# Designing a nanobody against a PadR family regulator

The target is a PadR family transcriptional regulator from Bradyrhizobium sp. Leo170.

Target sequence: MDQIGQLEQMVMLAIQRLHPSAYGISLQKELKVRTGREYSVGTIYAVLDKIERKGFVKPKQGEATPERGGRAKIYFNLTAQGQAALQASLSAIDNLRANTRFAPVMS

Starting nanobody, numbered sequentially along its chain: QVQLQESGGGLVQAGGSLRLSCAASGSISNLNYAGWYRQAPGKQREFVAISIRSAIDYAGSVKGRFTISRDNAKNTVYLQMNSLEPEDTAVYYCNVIRGGKQYWGQGTQVTVSA

Backbone model:
Amino acid sequence: MDQIGQLEQMVMLAIQRLHPSAYGISLQKELKVRTGREYSVGTIYAVLDKIERKGFVKPKQGEATPERGGRAKIYFNLTAQGQAALQASLSAIDNLRANTRFAPVMS
Amino acid sequence: QVQLQESGGGLVQAGGSLRLSCAASGSISNLNYAGWYRQAPGKQREFVAISIRSAIDYAGSVKGRFTISRDNAKNTVYLQMNSLEPEDTAVYYCNVIRGGKQYWGQGTQVTVSA
């Protein structure tokens, strides 16, 4: 099972949240809104290239629009393999958290 | 290993046009990701345009004015900049992605006078 880095996990989660409209700029915005972290579009696309090579995402060409000069946009979707890998990674974290008590904040 | 060289920057009056070129060394004819970023003085580097296979995307501030293209025979990525505004003044950087890694050029200065 391929190891998934923290940023890869976050990007894959963002892809699922934005489905079917995940691409570099929308992923950047979603990560900023949800995590407070600002990543460059180039960093996002580097992660997408990496997880695509692992088989976890698949690009899908959208329709060309006059707004983009007649050029299509590319969207990214999780594959079944990607969904399984993401779930396994998150389940490992959930197992470590299970039945864990955190001390309350003392005054 | 990819090395990138930008050219085509310079001084232009507002409303003018410039064409930036980014020549790549090595084999990039099948690269999926190539793009342009810019950095104005005192600001962070910001996204301008990206070419992804046969698709493209632009930052909102340049949409309709800038066009990214590629010439695979020359291993070159272009940025055609029309209707330039003083706010477009920045160092422009070429970026490609191969194997999950980013490669950057040294940058070319674009200065748009009022």

Every structure and binding outcome described here is computed, not measured.

## Step 1: Y58E/G100D

The predicted affinity of the Y58E/G100D variant, set against the starting design, comes out behind. Originally, binder Tyr58 in CDR2 grazes target Ile25, and the backbone of Gly100 in CDR3 hydrogen-bonds to target Asp49. The variant cannot be placed reliably on the target. A new carboxylate near Asp49 may be repelled, but the two swaps cannot be separated.

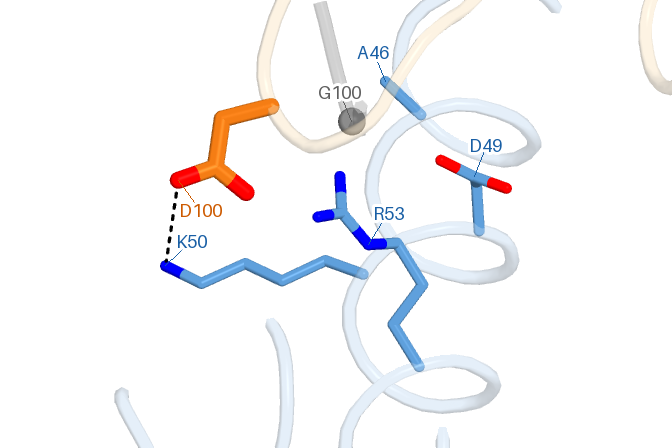
G100D, with the old residue in gray, the new in orange, and target Ala46, Asp49, Lys50 and Arg53 in blue. Throughout, dashed lines are the polar contacts of just the one model drawn; the text goes by what most predictions agree on, which may be fewer bonds.

## Step 2: I52L/G100R

I52L/G100R is predicted to be highly unfavorable for binding. Binder Ile52 in CDR2 normally rests against target Tyr45 and Ile74. Leucine reshapes that hydrophobic surface, while arginine adds bulk where the binder's backbone meets target Asp49. Either could explain why no dependable binding arrangement emerges.

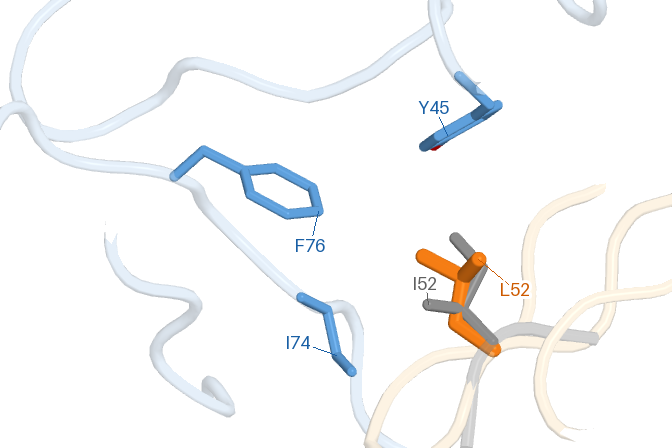
I52L, overlaid on the earlier design's pose, with target Tyr45, Ile74 and Phe76.

## Step 3: I56M/G99D

Built from the running best, still the starting design, the I56M/G99D variant is modelled as the stronger binder. In CDR2, Ile56 lies against target Arg71, whereas Met56 only brushes target Ala72. In CDR3, Gly99 offers a backbone hydrogen bond to target Asp49, whereas Asp99 forms a salt bridge with target Arg53. The charge pair is a plausible contributor, though neither swap is tested alone. Both carry forward.

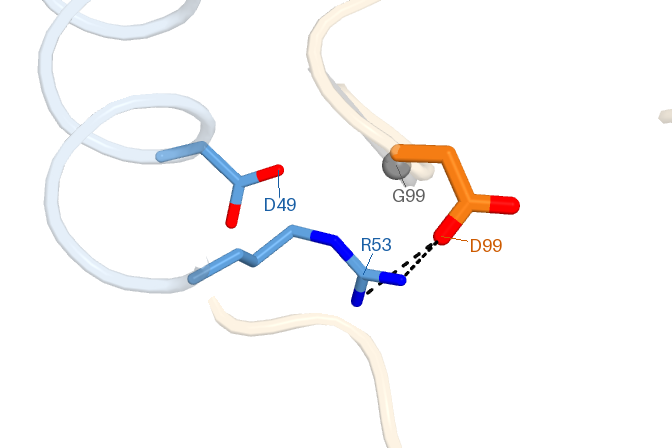
G99D with target Asp49 and Arg53.

## Step 4: R53W

With R53W, the binder is predicted to hold the target less tightly. Binder Arg53 in CDR2 forms a salt bridge with target Glu52, while tryptophan simply leans on Glu52 and target Pro59. Extra packing appears elsewhere, with target Arg68 and Arg71, but apparently does not repay the lost polar interaction.

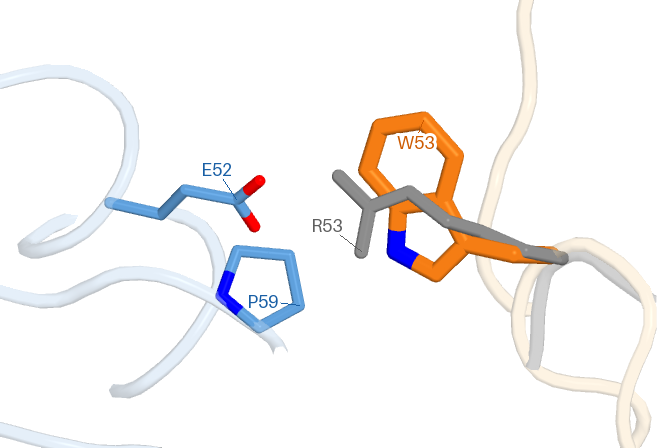
R53W with target Glu52 and Pro59.

## Step 5: N32D

The computed affinity of the N32D variant comes out far behind the running best. Binder Asn32 in CDR1 lightly touches target Asp49 and Glu52. Aspartate keeps no stable contact, and neighboring binder Tyr33 loses its packing with target Phe76. Since the swap adds charge with little change in shape, repulsion from this acidic patch is the likely cause.

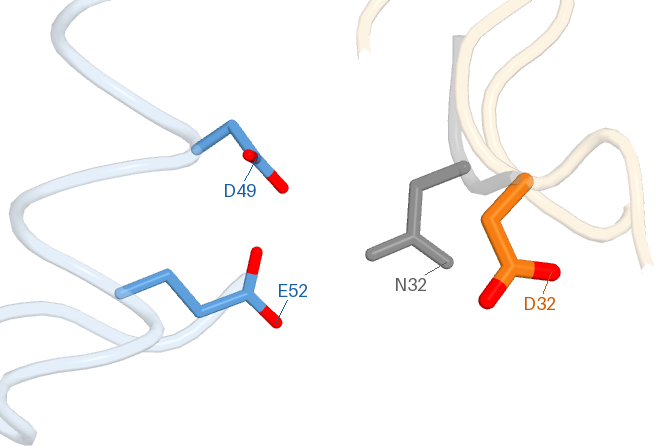
N32D with target Asp49 and Glu52.

## Step 6: R53Y

R53Y is predicted to be neutral for binding. Tyrosine replaces the salt bridge to target Glu52 with a hydrogen bond and packs against target Pro59. Compared with tryptophan, this suggests that a polar bond to Glu52 matters more than positive charge itself. The running best keeps arginine.

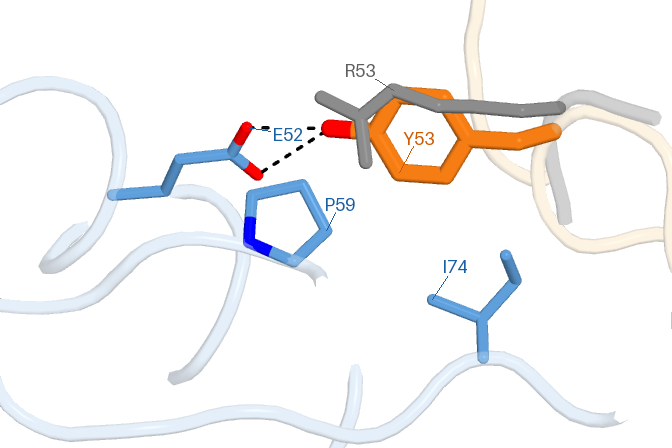
R53Y with target Glu52, Pro59 and Ile74.

## Step 7: Y33V/D99T

Built from the running best, Y33V/D99T is modelled as much the weaker binder. The ring of Tyr33 in CDR1 covers target Tyr45, Asp49 and Phe76, a span that valine probably cannot match. Threonine, meanwhile, lacks the charge that pairs binder Asp99 with target Arg53. The variant has no convincing placement, and either loss could be responsible.

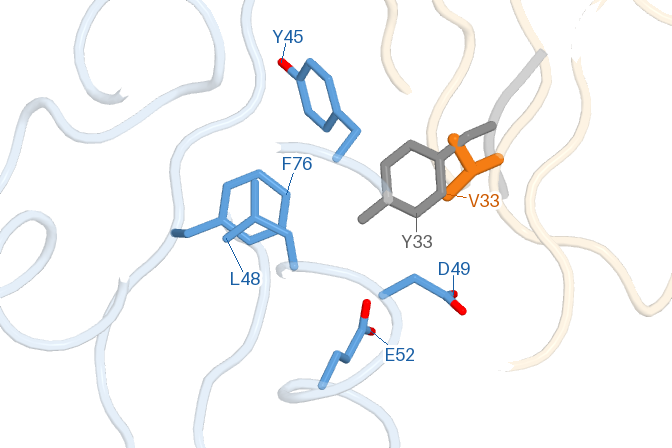
Y33V with target Tyr45, Leu48, Asp49, Glu52 and Phe76.

## Step 8: I50F/G100L

With I50F/G100L, the binder is expected to bind far less tightly. Beforehand, Ile50 in CDR2 sits against target Tyr45, and the binder's Gly100 backbone bonds to target Asp49. Both swaps add volume at close contacts, so crowding may be why the complex becomes uncertain.

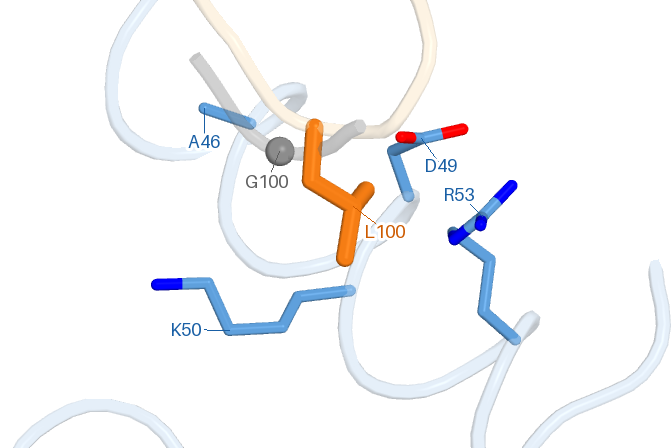
G100L, overlaid on the earlier design's pose, with target Ala46, Asp49, Lys50 and Arg53.

## Step 9: Q102S

Set against the running best, the predicted affinity of Q102S comes out behind. Gln102 in CDR3 packs against target Gly42, whereas serine only skims Gly42 and target Ala46. Glycine leaves the helix backbone exposed, and serine seems too short to cover it. A new contact between binder Lys63 and target Arg68 does not make up the difference.

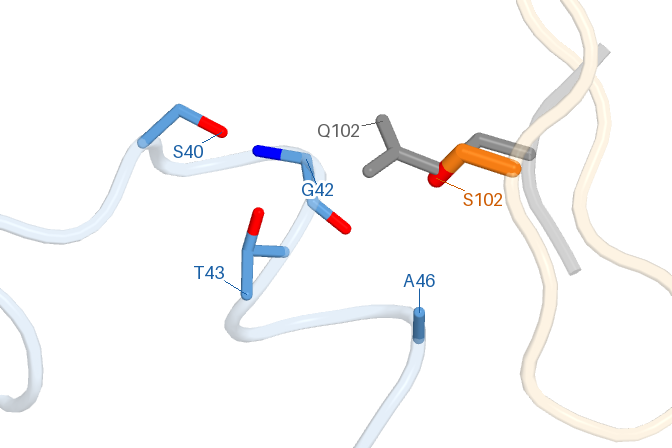
Q102S with target Ser40, Gly42, Thr43 and Ala46.

## Step 10: A55F/G100F

A55F/G100F is computed to be strongly unfavorable for binding. Small Ala55 in CDR2 tucks against target Lys73 and Ile74. With phenyl rings both there and at binder position 100, no trustworthy pose is found. Because Gly100 changes too, we learn little about the room available at position 55.

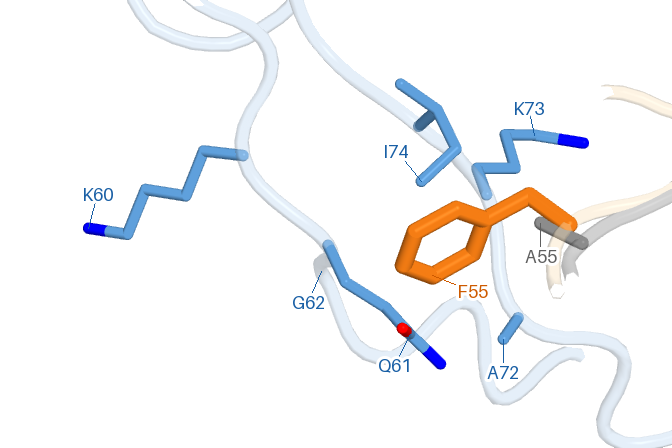
A55F, overlaid on the earlier design's pose, with target Lys60, Gln61, Lys73 and Ile74.

## Step 11: Q102T

The Q102T variant, made from the running best, is predicted to be by far the weaker binder. It has no reliable pose in which to follow the contact with target Gly42. Threonine is short and branches close to the backbone, which may make it a poorer substitute for glutamine than even serine.

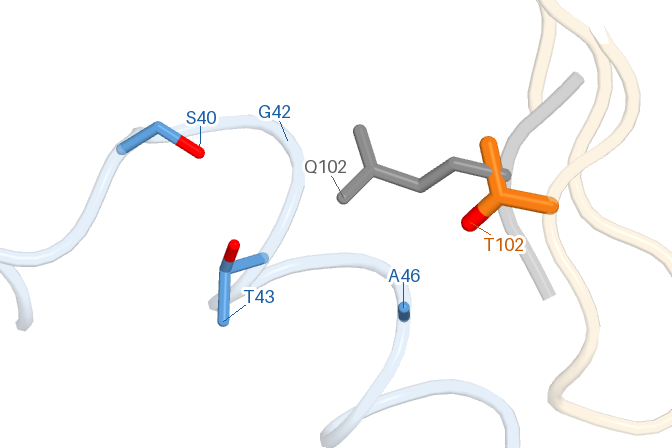
Q102T with target Ser40, Gly42, Thr43 and Ala46.

## Step 12: A55Q/Q102T

With A55Q/Q102T, the binder is modelled as binding much less tightly. The swaps alter residues that meet target Lys73, Ile74 and Gly42, and the complex is again unresolved. Q102T alone causes a large drop, so glutamine at binder position 55 cannot be judged.

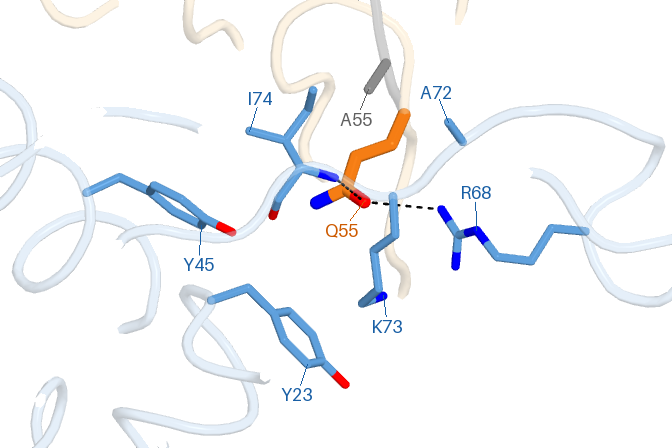
A55Q with target Tyr23, Tyr45, Arg68, Ala72, Lys73 and Ile74.

## Step 13: G100V

The predicted affinity of G100V falls far behind the running best. This step isolates binder Gly100, and replacing it is enough to leave the pose in doubt. Glycine allows backbone angles and close approaches that other residues resist, and the hydrogen bond to target Asp49 may depend on these. That reading fits the earlier variants carrying aspartate, arginine, leucine or phenylalanine here.

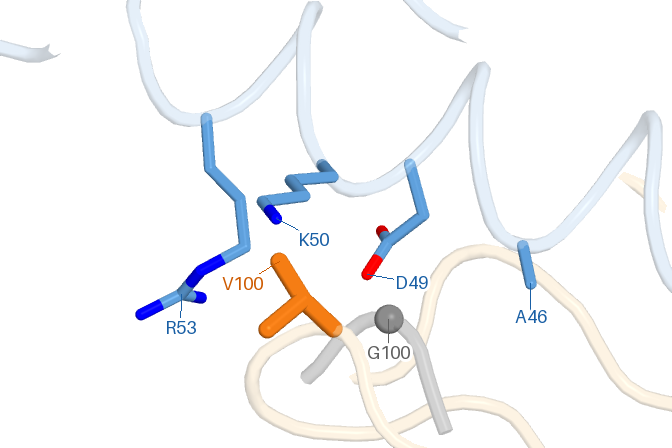
G100V with target Ala46, Asp49, Lys50 and Arg53.

## Step 14: Y58E/Q102D

Y58E/Q102D is predicted to be unfavorable for binding. In the running best, binder Tyr58 lies against target Arg71, and glutamate turns that contact into a salt bridge. Binder Met56 and Lys63 also gain hydrogen bonds to target Arg68 and Glu67, respectively. However, binder Asp102 only grazes target Gly42, Thr43 and Ala46, and losing glutamine's packing may outweigh the gains.

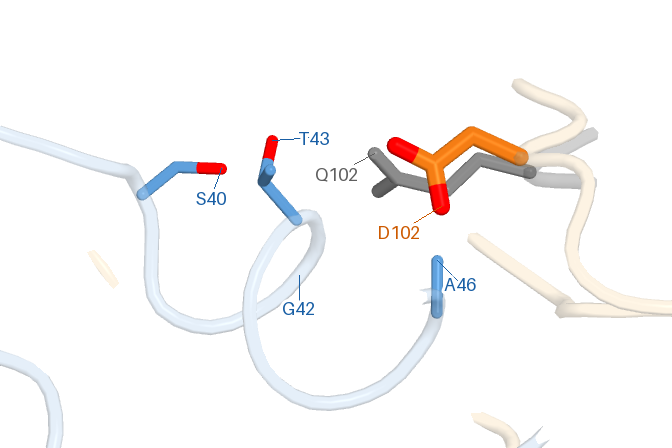
Q102D with target Ser40, Gly42, Thr43 and Ala46.

## Step 15: Y33D/D99E

Derived from the running best, Y33D/D99E is computed to be a far weaker binder. Aspartate removes the binder's Tyr33 ring and brings negative charge toward target Asp49. Glutamate keeps the charge that pairs with target Arg53 but lengthens its reach. The first swap looks harsher, although no credible pose is available to check this.

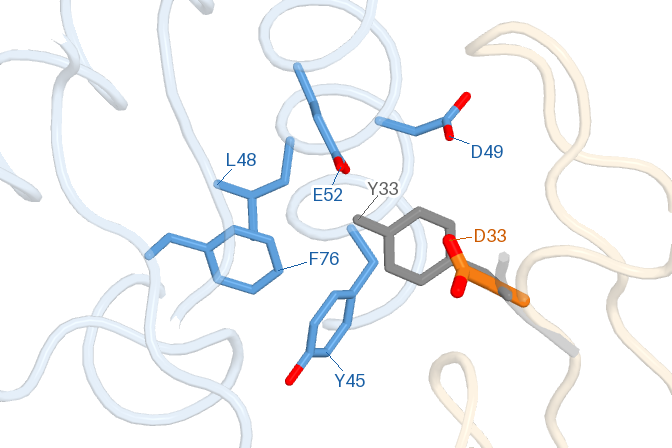
Y33D with target Tyr45, Leu48, Asp49, Glu52 and Phe76.

## Step 16: Y58F

With Y58F, the binder is expected to bind about as tightly as before. Phe58 gives up tyrosine's packing against target Arg71 and just reaches target Ile25, while binder Met56 takes up contact with Arg71. The hydroxyl seems dispensable, but the running best keeps tyrosine.

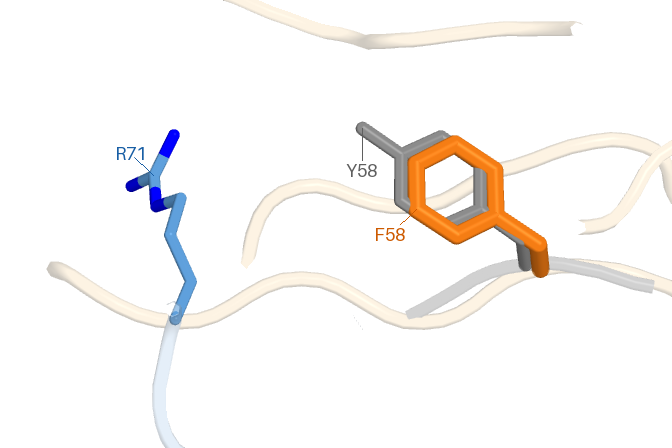
Y58F with target Arg71.

## Step 17: A55L

The predicted affinity of A55L, set against the running best, comes out far ahead. Where alanine meets target Lys73 and Ile74, leucine spans the target's strand residues Pro59, Lys60, Gln61 and Ile74. The binder's Met56 backbone now hydrogen-bonds to target Gln61, and its Asp57 to the backbone of target Ile74. Framework Phe47 gains packing with target Tyr45, although binder Tyr33 loses target Phe76. The larger aliphatic side chain probably fills spare space and seats CDR2 more snugly. A55L carries forward.

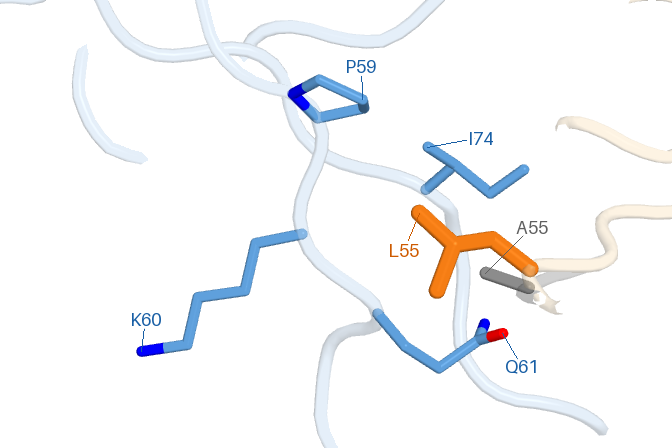
A55L, with the old binder overlaid on the new pose, beside target Pro59, Lys60, Gln61 and Ile74.

## Step 18: D57F

D57F is modelled as very unfavorable for binding. Asp57 in CDR2 lies against target Lys73 and Ile74 and hydrogen-bonds to the Ile74 backbone. A phenyl ring is bulkier and cannot supply such a bond, which may explain why the variant finds no well-defined pose.

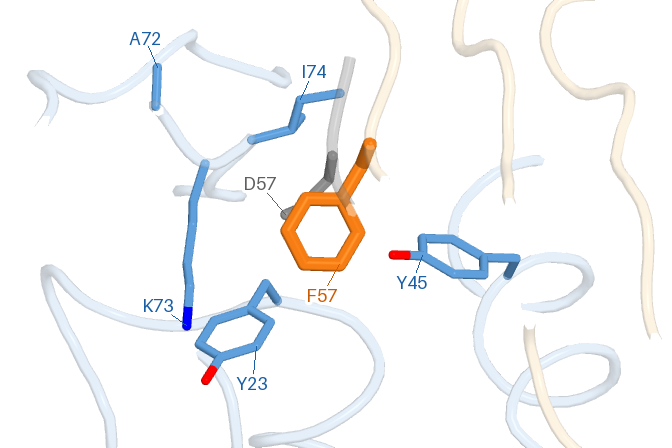
D57F with target Tyr23, Tyr45, Ala72, Lys73 and Ile74.

## Step 19: I50Y

Built from the running best, I50Y is predicted to be much the weaker binder. Tyrosine still touches target Tyr45, and binder Ile52 gains contacts with Tyr45 and target Pro59. Yet binder Phe47 loses target Val41 and Tyr45, and binder Asp57 loses its bond to the target backbone. The larger ring seems to keep its own contact at its neighbors' expense.

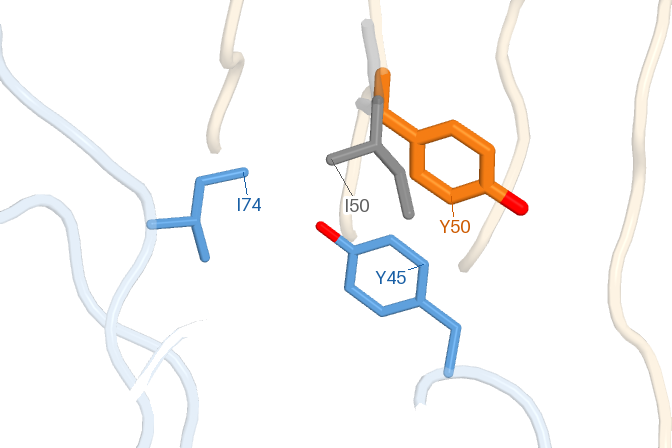
I50Y with target Tyr45 and Ile74.

## The resulting design

The overall best is A55L/I56M/G99D, with a confidently modelled interface and far better predicted binding than the start.

Final sequence: QVQLQESGGGLVQAGGSLRLSCAASGSISNLNYAGWYRQAPGKQREFVAISIRSLMDYAGSVKGRFTISRDNAKNTVYLQMNSLEPEDTAVYYCNVIRDGKQYWGQGTQVTVSA

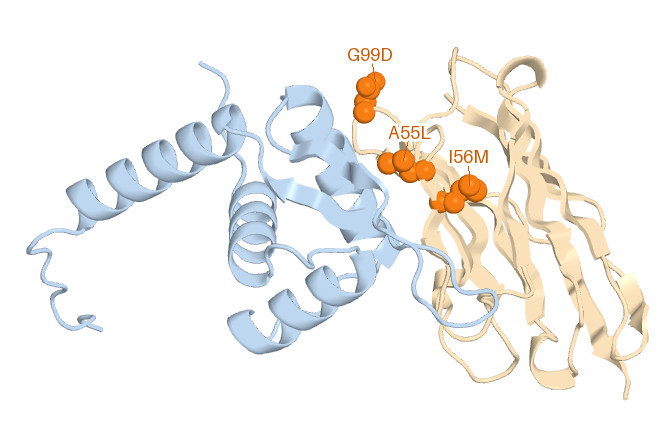
The final complex, with the target in pale blue, the binder in pale orange and the A55L/I56M/G99D side chains as orange spheres.

## What this target wants from a binder

Along the target's strands, the predictions favor leucine at binder position 55, the only gain traced to a single swap. Beside it, Asp57 bonds to the target's Ile74 backbone, the Met56 backbone bonds to target Gln61, and Ile52 covers target Ile74 and Phe76.

On the helical face, they favor an aromatic Tyr33 and a compact, hydrophobic Ile50 around target Tyr45, joined by binder Phe47 and Ile97, which are untested. Binder position 53 does best with a polar partner for target Glu52, either arginine or tyrosine. In CDR3, the favored set is Asp99 facing target Arg53, Gly100 against target Asp49, and a long Gln102 reaching target Gly42 and Thr43.

The predictions argue against negative charge at binder position 32, aromatic bulk at 50 or 57, tryptophan at 53, a side chain at 100, and shorter residues at 102.